Antibody Fv variants against an Rrf2 family transcriptional regulator

The target was an Rrf2 family transcriptional regulator from Bacillota: MISTKGRYSIRILLDLAEHRNGGYIPMKEVAARQDISLKYIEKLMPALKAAGFIESVHGIGGGYRLAREPETYTLWDILLRSEGDLAPVSCLKDGAGACARAADCRTLPVWEGYYRVTREYFSGVTLADLMSLPQGDNYVI

The starting Fv, numbered sequentially along each chain (H: for heavy, L: for light, no prefix for the target), was: VH: QVQLVQSGAEVKKPGASVKVSCKASGYIFTHRRMHWVRQAPGQGLEWMGYINPLFGLIKYNEKFRGKATMTSDTSASTAYMELSSLRSDDTAVYYCARQPLTGDLEAYWGQGTTVTVSS VL: DIVMTQSPSTLSASVGDRVTITCKASQDVNNLLAWYQQKPGKAPKLLISDANRLASGVPSRFSGSGSGTEFTLTISSLQPDDFATYFCQQLYSVPLTFGQGTKLEIK

Predicted structure:
């Protein structure tokens, strides 16, 4: 399921996309703009780096930047790689194998449909799309 | 089954316009971008742009900005591309396509719409 | 704009041959490269996505390799049904440009 990890990973990557300048962006700047603790951002970055979403440089003038063009990042891939798993029930997890309850579960086809539609939805939305949307100053989230 | 069905062939005179339609079925229309690709006679494929019908966001290849206008009607699951001020070098087959995004193993193309511009 | 250059432009081969078609990008496109097959009068058909992933329903004699700027499409044992024109396309950055095509003629 989608948690704070997934939501904040999207916000971090979008911030890097919107402030892209050819150089590396210090995490303290992302933290300030996004109102996310620097400690929590640092907790998320290893998964994003392992996914190939960001590049980093240490030291003075160091930070992070997007590894690829914003058009190449789907929300599905960001959520999957930051959350590790997006299956609504354990029987649909990758590597779960045959679930003993799957044969008896009358609701499994509903969860399969939910998972498929959700994957199709998020796979069609990119960081480039989000960069093109108007900012909603009046929304309470 | 995903299917993209395009409107029929058109013969036009220079200076006219044409609007090609692409009706999608077998998936939720707003979940994927619709791309437009042209192929002049005996030539290769040329990407013209896409529309993301979820948000109404459009990206044009700058070569076709002002020549092509892309729209969609989500209630009809249909994408449109209008070509204005037609010239003889606009003669081509025009395809709509659902091209793969990262991780996709599927792509779908319409059958193509031949537009012929002759005086 | 990223220029995609295919080679050769035309290739003649016999049934059973191993065929390789190359595609070179003018800049790094990561692995975001697709291959298509087009037969006369037909729409293109996806063969390979993400440089090396075989598309659904495509015979295993087709394979793709490469990353960055150089990519290859290989047909391990050419069949009569493989007579067609082949295109690469980069999906890294708009405009999403195609290579100029490779016409494969079977002797």
């Amino acid at each position: 399921m989608i948690s704070t990890k997934g939501r904040y990973s999207i916000r971090i990557l979008l911030d890097l996309a919107e402030h892209r300048n050819g150089g590396y962006i210090p995490m303290k700047e992302v933290a300030a703009r996004q109102d996310i603790s620097l400690k929590y951002i640092e907790k998320l970055m290893p998964a994003l780096k392992a996914a190939g979403f960001i590049e980093s440089v240490h030291g003075i003038g160091g930070g992070y930047r997007l590894a690829r063009e914003p058009e190449t990042y789907t929300l599905w891939d960001i959520l999957l790689r930051s959350e590790g798993d997006l299956a609504p029930v354990s029987c649909l997890k990758d590597g779960a194998g045959a679930c003993a309850r799957a044969a008896d579960c009358r609701t499994l086809p509903v969860w399969e449909g939910y998972y498929r539609v959700t994957r199709e939805y998020f796979s069609g939305v990119t960081l480039a799309d989000l960069m093109s949307l108007p900012q909603g100053d009046n929304y309470v989230i | 089954q995903v299917q993209l069905v395009q409107s029929g062939a058109e013969v036009k005179k220079p200076g006219a316009s044409v609007k090609v339609s692409c009706k999608a079925s077998g998936y939720i229309f707003t979940h994927r971008r619709m791309h437009w690709v042209r192929q002049a006679p005996g030539q290769g494929l040329e990407w013209m742009g896409y529309i993301n019908p979820l948000f109404g966001l459009i990206k044009y290849n700058e070569k076709f900005r002002g020549k092509a206008t892309m729209t969609s009607d989500t209630s009809a699951s249909t994408a449109y591309m209008e070509l204005s001020s037609l010239r003889s070098d606009d003669t081509a087959v025009y395809y709509c396509a659902r091209q793969p995004l990262t991780g996709d193993l599927e792509a779908y193309w319409g059958q193509g719409t031949t537009v012929t511009v002759s005086s | 704009d990223i220029v995609m250059t295919q080679s050769p432009s035309t290739l003649s081969a016999s049934v059973g041959d191993r065929v390789t078609i190359t595609c070179k990008a003018s800049q790094d496109v990561n692995n975001l490269l697709a291959w298509y097959q087009q037969k006369p009068g037909k729409a293109p058909k996806l063969l390979i996505s993400d440089a090396n992933r075989l598309a659904s329903g495509v015979p295993s004699r087709f394979s793709g390799s490469g990353s960055g700027t150089e990519f290859t499409l290989t047909i391990s044992s050419l069949q009569p049904d493989d007579f067609a024109t082949y295109f690469c396309q980069q999906l890294y950055s708009v405009p999403l440009t195609f290579g100029q095509g490779t016409k494969l003629e079977i002797k």

All structures and effects on binding were computed predictions, not measurements.

Round 1 tested H:N52K in CDR-H2, where the asparagine formed a hydrogen bond with D129. Introducing the mutation sharply decreased predicted affinity, and the Fv could no longer be placed reliably on the target. Although lysine complements aspartate in charge, this site probably needed the short reach and hydrogen-bond geometry of the amide.

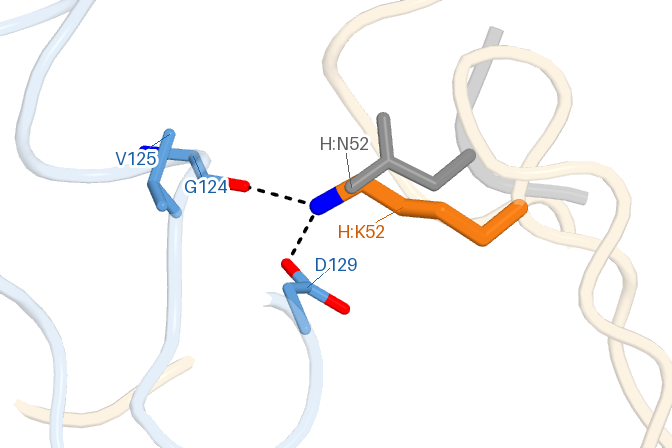
H:N52K is shown near G124, V125 and D129, with the old side chain in gray, the new one in orange and target residues in blue. Each close-up shows one of several predicted models, with close polar atoms joined by dashes; a bond that most other predictions lack is treated as absent in the text.

Round 2 combined H:R33G + L:Y92F. In CDR-H1, H:R33 made a salt bridge with D129 and a hydrogen bond with T126, while L:Y92 in CDR-L3 lay against R68, E69 and T72. The pair severely compromised modelled affinity and left the binding mode uncertain. Removing the arginine side chain was chemically more drastic than removing the tyrosine hydroxyl, but neither mutation was tested alone.

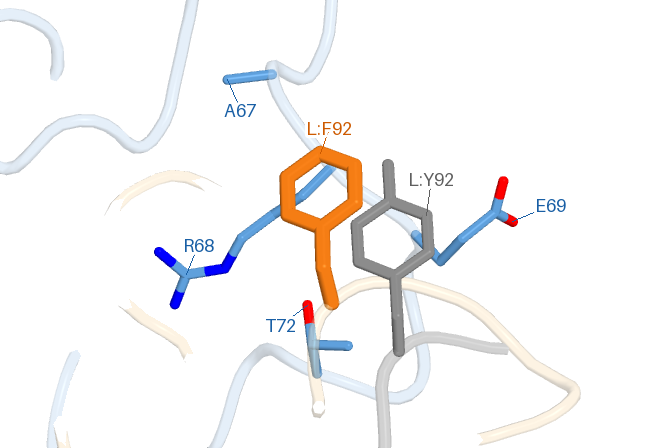
L:Y92F is shown with target residues A67, R68, E69 and T72.

Round 3 assessed H:F55R, replacing a CDR-H2 ring that rested on V125, D129 and L133. The variant was predicted to fall far short of the incumbent, still the starting design, and gave no dependable complex. Any attraction between arginine and D129 apparently could not replace hydrophobic contact with the valine and leucine.

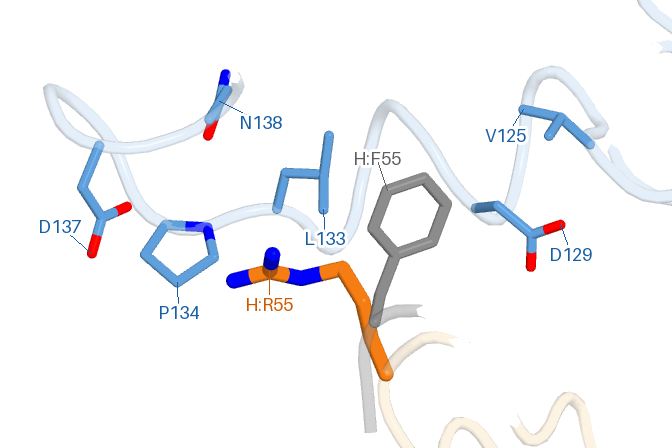
H:F55R is shown with target residues including V125, D129 and L133.

Round 4 made L:N30S in CDR-L1, where the asparagine only grazed R68. Compared with the incumbent, it produced about equivalent computed binding and was not kept. The serine had no persistent contact with the target, suggesting that this peripheral position contributed little.

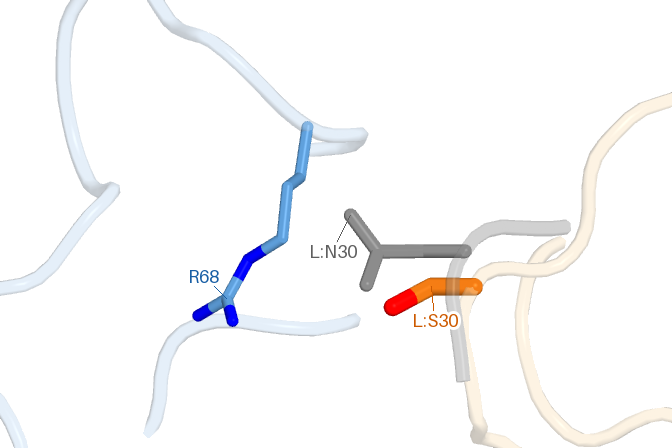
L:N30S is shown with target residue R68.

Round 5 tried H:H31T in CDR-H1, where the histidine sat against the helical residues E120 and Y121. Introducing threonine decreased predicted affinity, and the model was too uncertain to assign new contacts. A short, branched side chain probably could not cover the helix surface as the flat imidazole had.

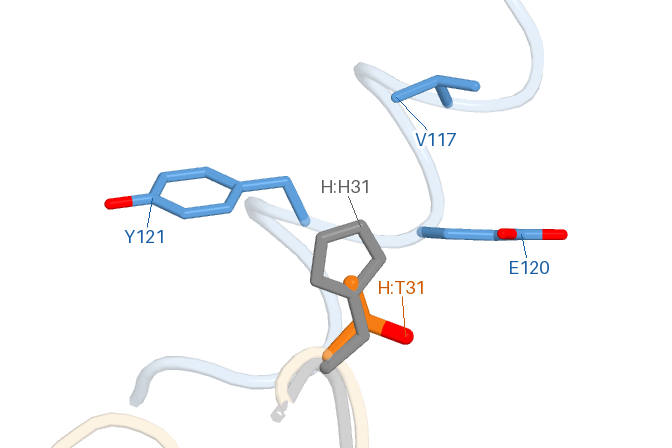
H:H31T is shown with target residues V117, E120 and Y121.

Round 6 paired H:R32S + L:V94K. H:R32 contacted E120 and S123 and hydrogen-bonded to the E120 backbone, whereas L:V94 in CDR-L3 just brushed E71. Together the mutations greatly compromised expected affinity, and no reliable arrangement of the complex emerged. Serine may have been too short to reach that backbone, though a penalty from the lysine could not be excluded.

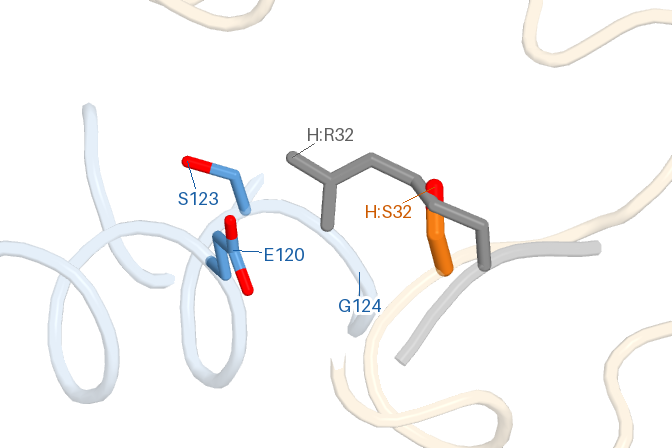
H:R32S is shown with target residues E120, S123 and G124.

Round 7 assessed H:H31R + H:R32K, changing the neighbors that together engaged E120, Y121 and S123. The variant underperformed the incumbent by a wide margin in the prediction, with its position on the target unresolved. The two effects could not be separated, but positive charge near E120 was evidently not enough. Ring shape at H:31, guanidinium hydrogen bonding at H:32, or both may have mattered more.

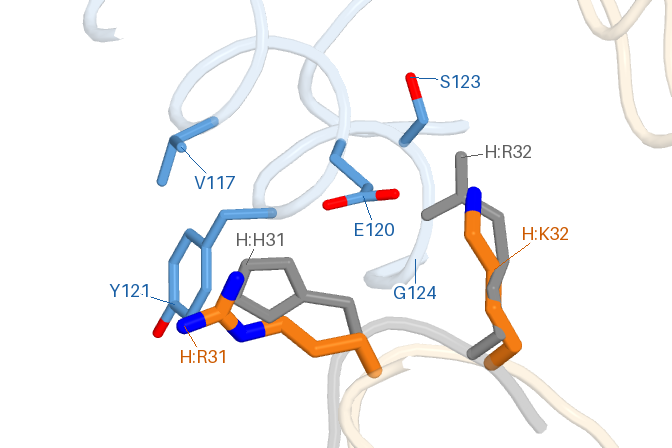
H:H31R + H:R32K is shown with target residues V117, E120, Y121, S123 and G124.

Round 8 moved to CDR-H3 with H:T102L, where the threonine made marginal contact with T72. Relative to the incumbent, leucine produced similar predicted binding and was not retained. It reached T74, and H:L57 gained contact with L133, but H:R32 lost its packing against E120. These small changes may have offset one another.

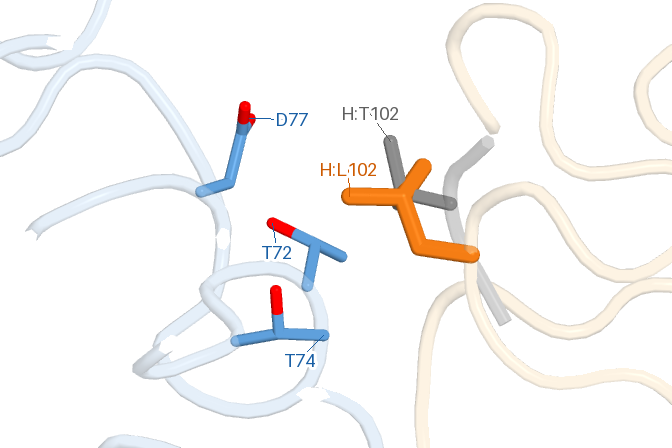
H:T102L is shown with target residues T72, T74 and D77.

Round 9 tested H:H31F, again replacing the histidine beside E120 and Y121. Introducing phenylalanine increased predicted affinity, and this variant became the incumbent. The new ring kept those contacts and extended to V117, while H:Y50 came against E71 elsewhere. A larger, more hydrophobic ring probably suited the surface formed by V117 and Y121, consistent with the loss seen for the smaller threonine.

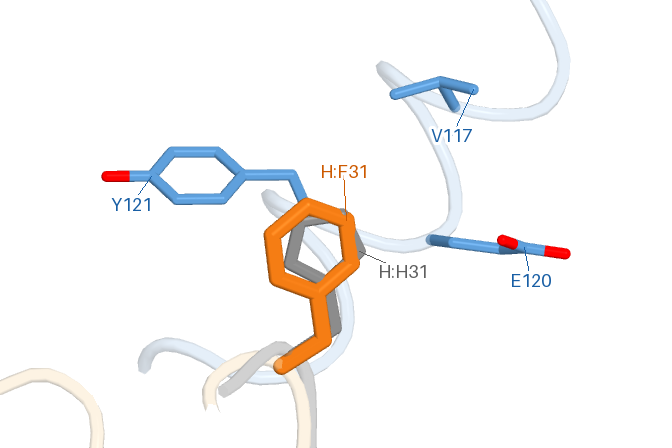
H:H31F is shown with target residues V117, E120 and Y121.

Round 10 made H:T102P on that background, in which the threonine hydrogen-bonded to the T72 backbone. The mutation boosted modelled affinity and was carried forward. Proline gave up the hydrogen bond and settled against T72. Since leucine had made little difference earlier, the gain may have come from proline's compact shape or its restraint of the loop more than from hydrophobicity alone.

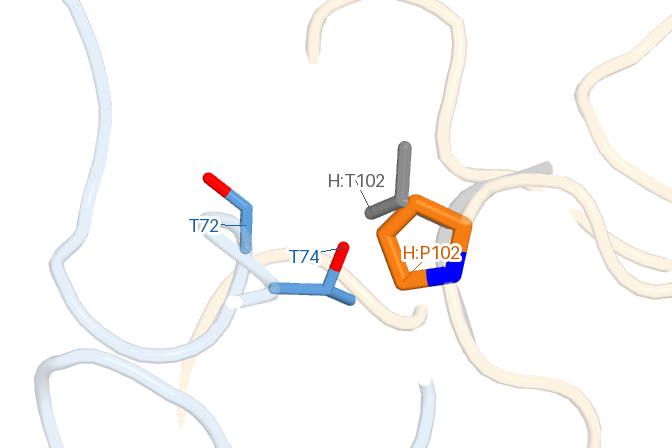
H:T102P is shown with target residues T72 and T74.

Round 11 assessed L:N30S + L:L32F in CDR-L1, where the asparagine skimmed R68 and the leucine contacted T72. The variant was predicted to outperform the incumbent, and both mutations were kept. L:F32 spanned R68 and T72, L:S30 made no lasting contact, and H:P102 now also met T74. Because L:N30S alone had been neutral in the starting design, phenylalanine was the likelier contributor, perhaps by offering an aromatic face to R68.

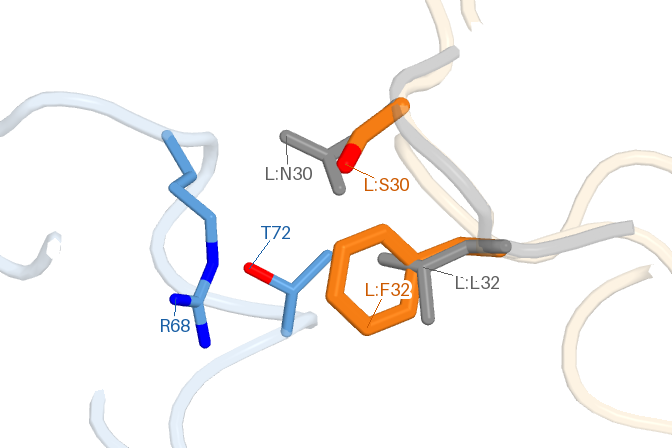
L:N30S + L:L32F is shown with target residues R68 and T72.

Round 12 tried H:L101T in CDR-H3, where the leucine lay over G124. Compared with the incumbent, it produced much the same computed binding and was not adopted. Threonine made only glancing contact with S123, and H:R32 lost its contact with G124. Packing at this glycine therefore seemed to contribute little.

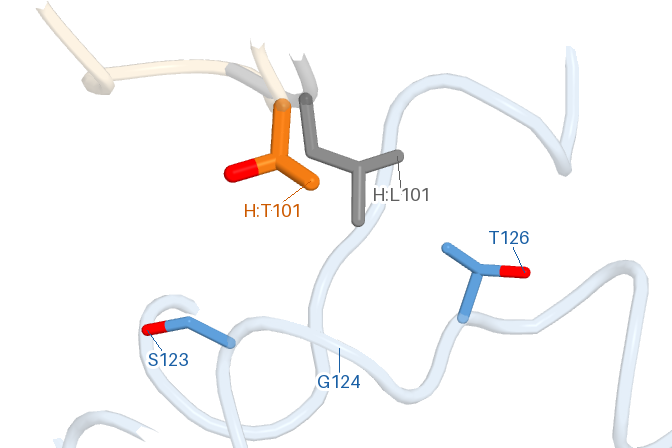
H:L101T is shown with target residues S123, G124 and T126.

Round 13 combined L:F32Q + L:Y92T. Both rings contacted R68 and T72, and L:Y92 also lay against E69 and hydrogen-bonded to its backbone. Introducing the pair greatly decreased predicted affinity. L:Q32 held no stable contact, and L:T92 scarcely reached E69 and T72. In the heavy chain, H:R32 lost its bond to the E120 backbone and its G124 contact, and H:L101 shifted from G124 to E120 and S123. The rings may have helped seat the whole Fv, although their separate shares remained unknown.

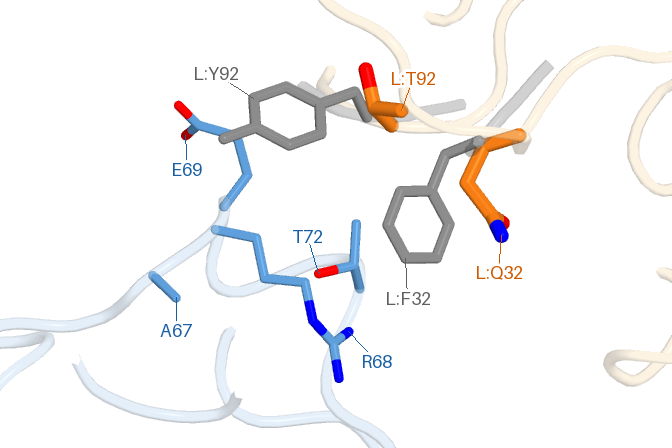
L:F32Q + L:Y92T is shown with target residues A67, R68, E69 and T72.

Round 14 paired H:M34I + H:L101T, changing a CDR-H1 methionine with no regular target contact and the leucine over G124. The mutations spared expected affinity, and the incumbent stayed. H:I34 remained off the interface, H:T101 lightly touched S123, and H:R32 again lost G124. H:R33 exchanged a salt bridge with E71 for a hydrogen bond to the G124 backbone, possibly an even trade. Read with round 12, this suggested that isoleucine was tolerated but added little.

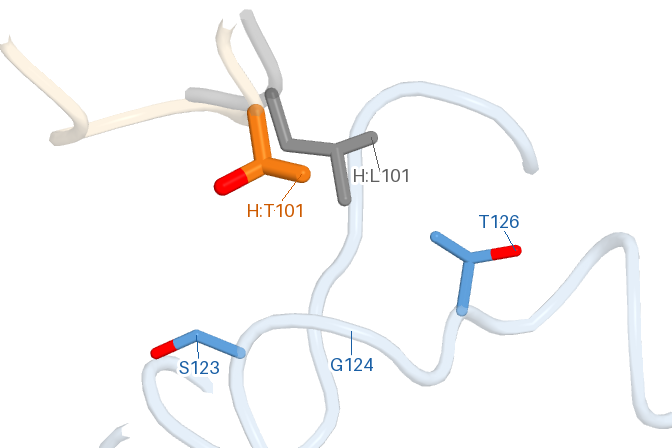
H:L101T is shown beside target residues S123, G124 and T126.

Round 15 assessed L:Y92W, replacing the tyrosine that contacted R68, E69 and T72 and bonded to the E69 backbone. The variant was predicted to perform like the incumbent and did not replace it. Tryptophan stayed against R68 and E69 but lost T72 and the hydrogen bond. Either the broader ring compensated, or those interactions mattered less than aromatic cover of the loop.

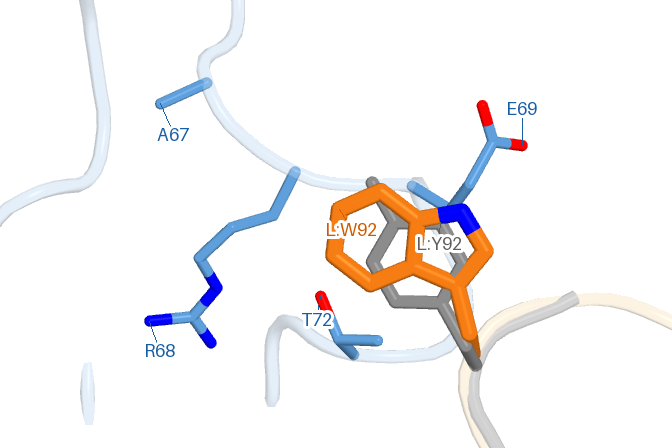
L:Y92W is shown with target residues A67, R68, E69 and T72.

The best design overall was the round 11 variant, carrying H:H31F + H:T102P + L:N30S + L:L32F. Its predicted binding ranked far above that of the start, and its interface was modelled with confidence. Its sequence was: VH: QVQLVQSGAEVKKPGASVKVSCKASGYIFTFRRMHWVRQAPGQGLEWMGYINPLFGLIKYNEKFRGKATMTSDTSASTAYMELSSLRSDDTAVYYCARQPLPGDLEAYWGQGTTVTVSS VL: DIVMTQSPSTLSASVGDRVTITCKASQDVSNFLAWYQQKPGKAPKLLISDANRLASGVPSRFSGSGSGTEFTLTISSLQPDDFATYFCQQLYSVPLTFGQGTKLEIK

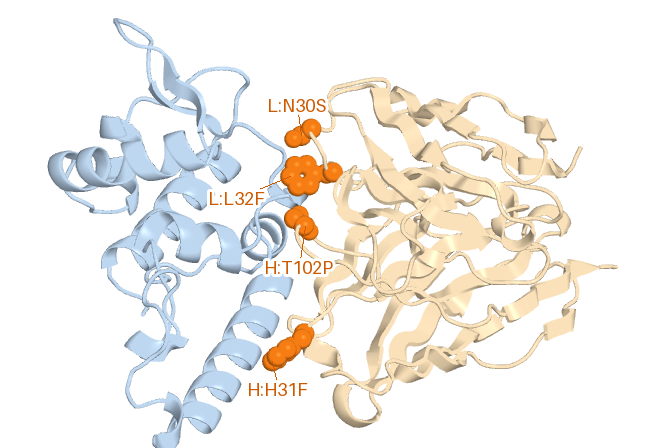
The whole final complex is shown with the target in pale blue, the binder in pale orange and side chains that differ from the start as orange spheres.

Overall, the predictions favored aromatic side chains around a set of specific polar contacts. They preferred phenylalanine at H:31 against V117, E120 and Y121, and at H:55 against V125 and L133. The stretch from R68 to T72 was best served by phenylalanine at L:32, tyrosine or tryptophan at L:92, and proline at H:102, which also reached T74. The polar contacts worth preserving were H:N52 with D129, H:R33 with T126 and D129, and H:R32 with the E120 backbone, although the evidence for both arginines came only from paired mutations. Positions L:30, H:34 and H:101 tolerated the substitutions tried.

The predictions argued against shrinking H:31, removing both light-chain rings, or adding positive charge simply because an acidic target residue lay nearby. Every variant with a new lysine or arginine, alone or in a pair, fared far worse, whereas the modelled gains came with rings that fitted against the target surface.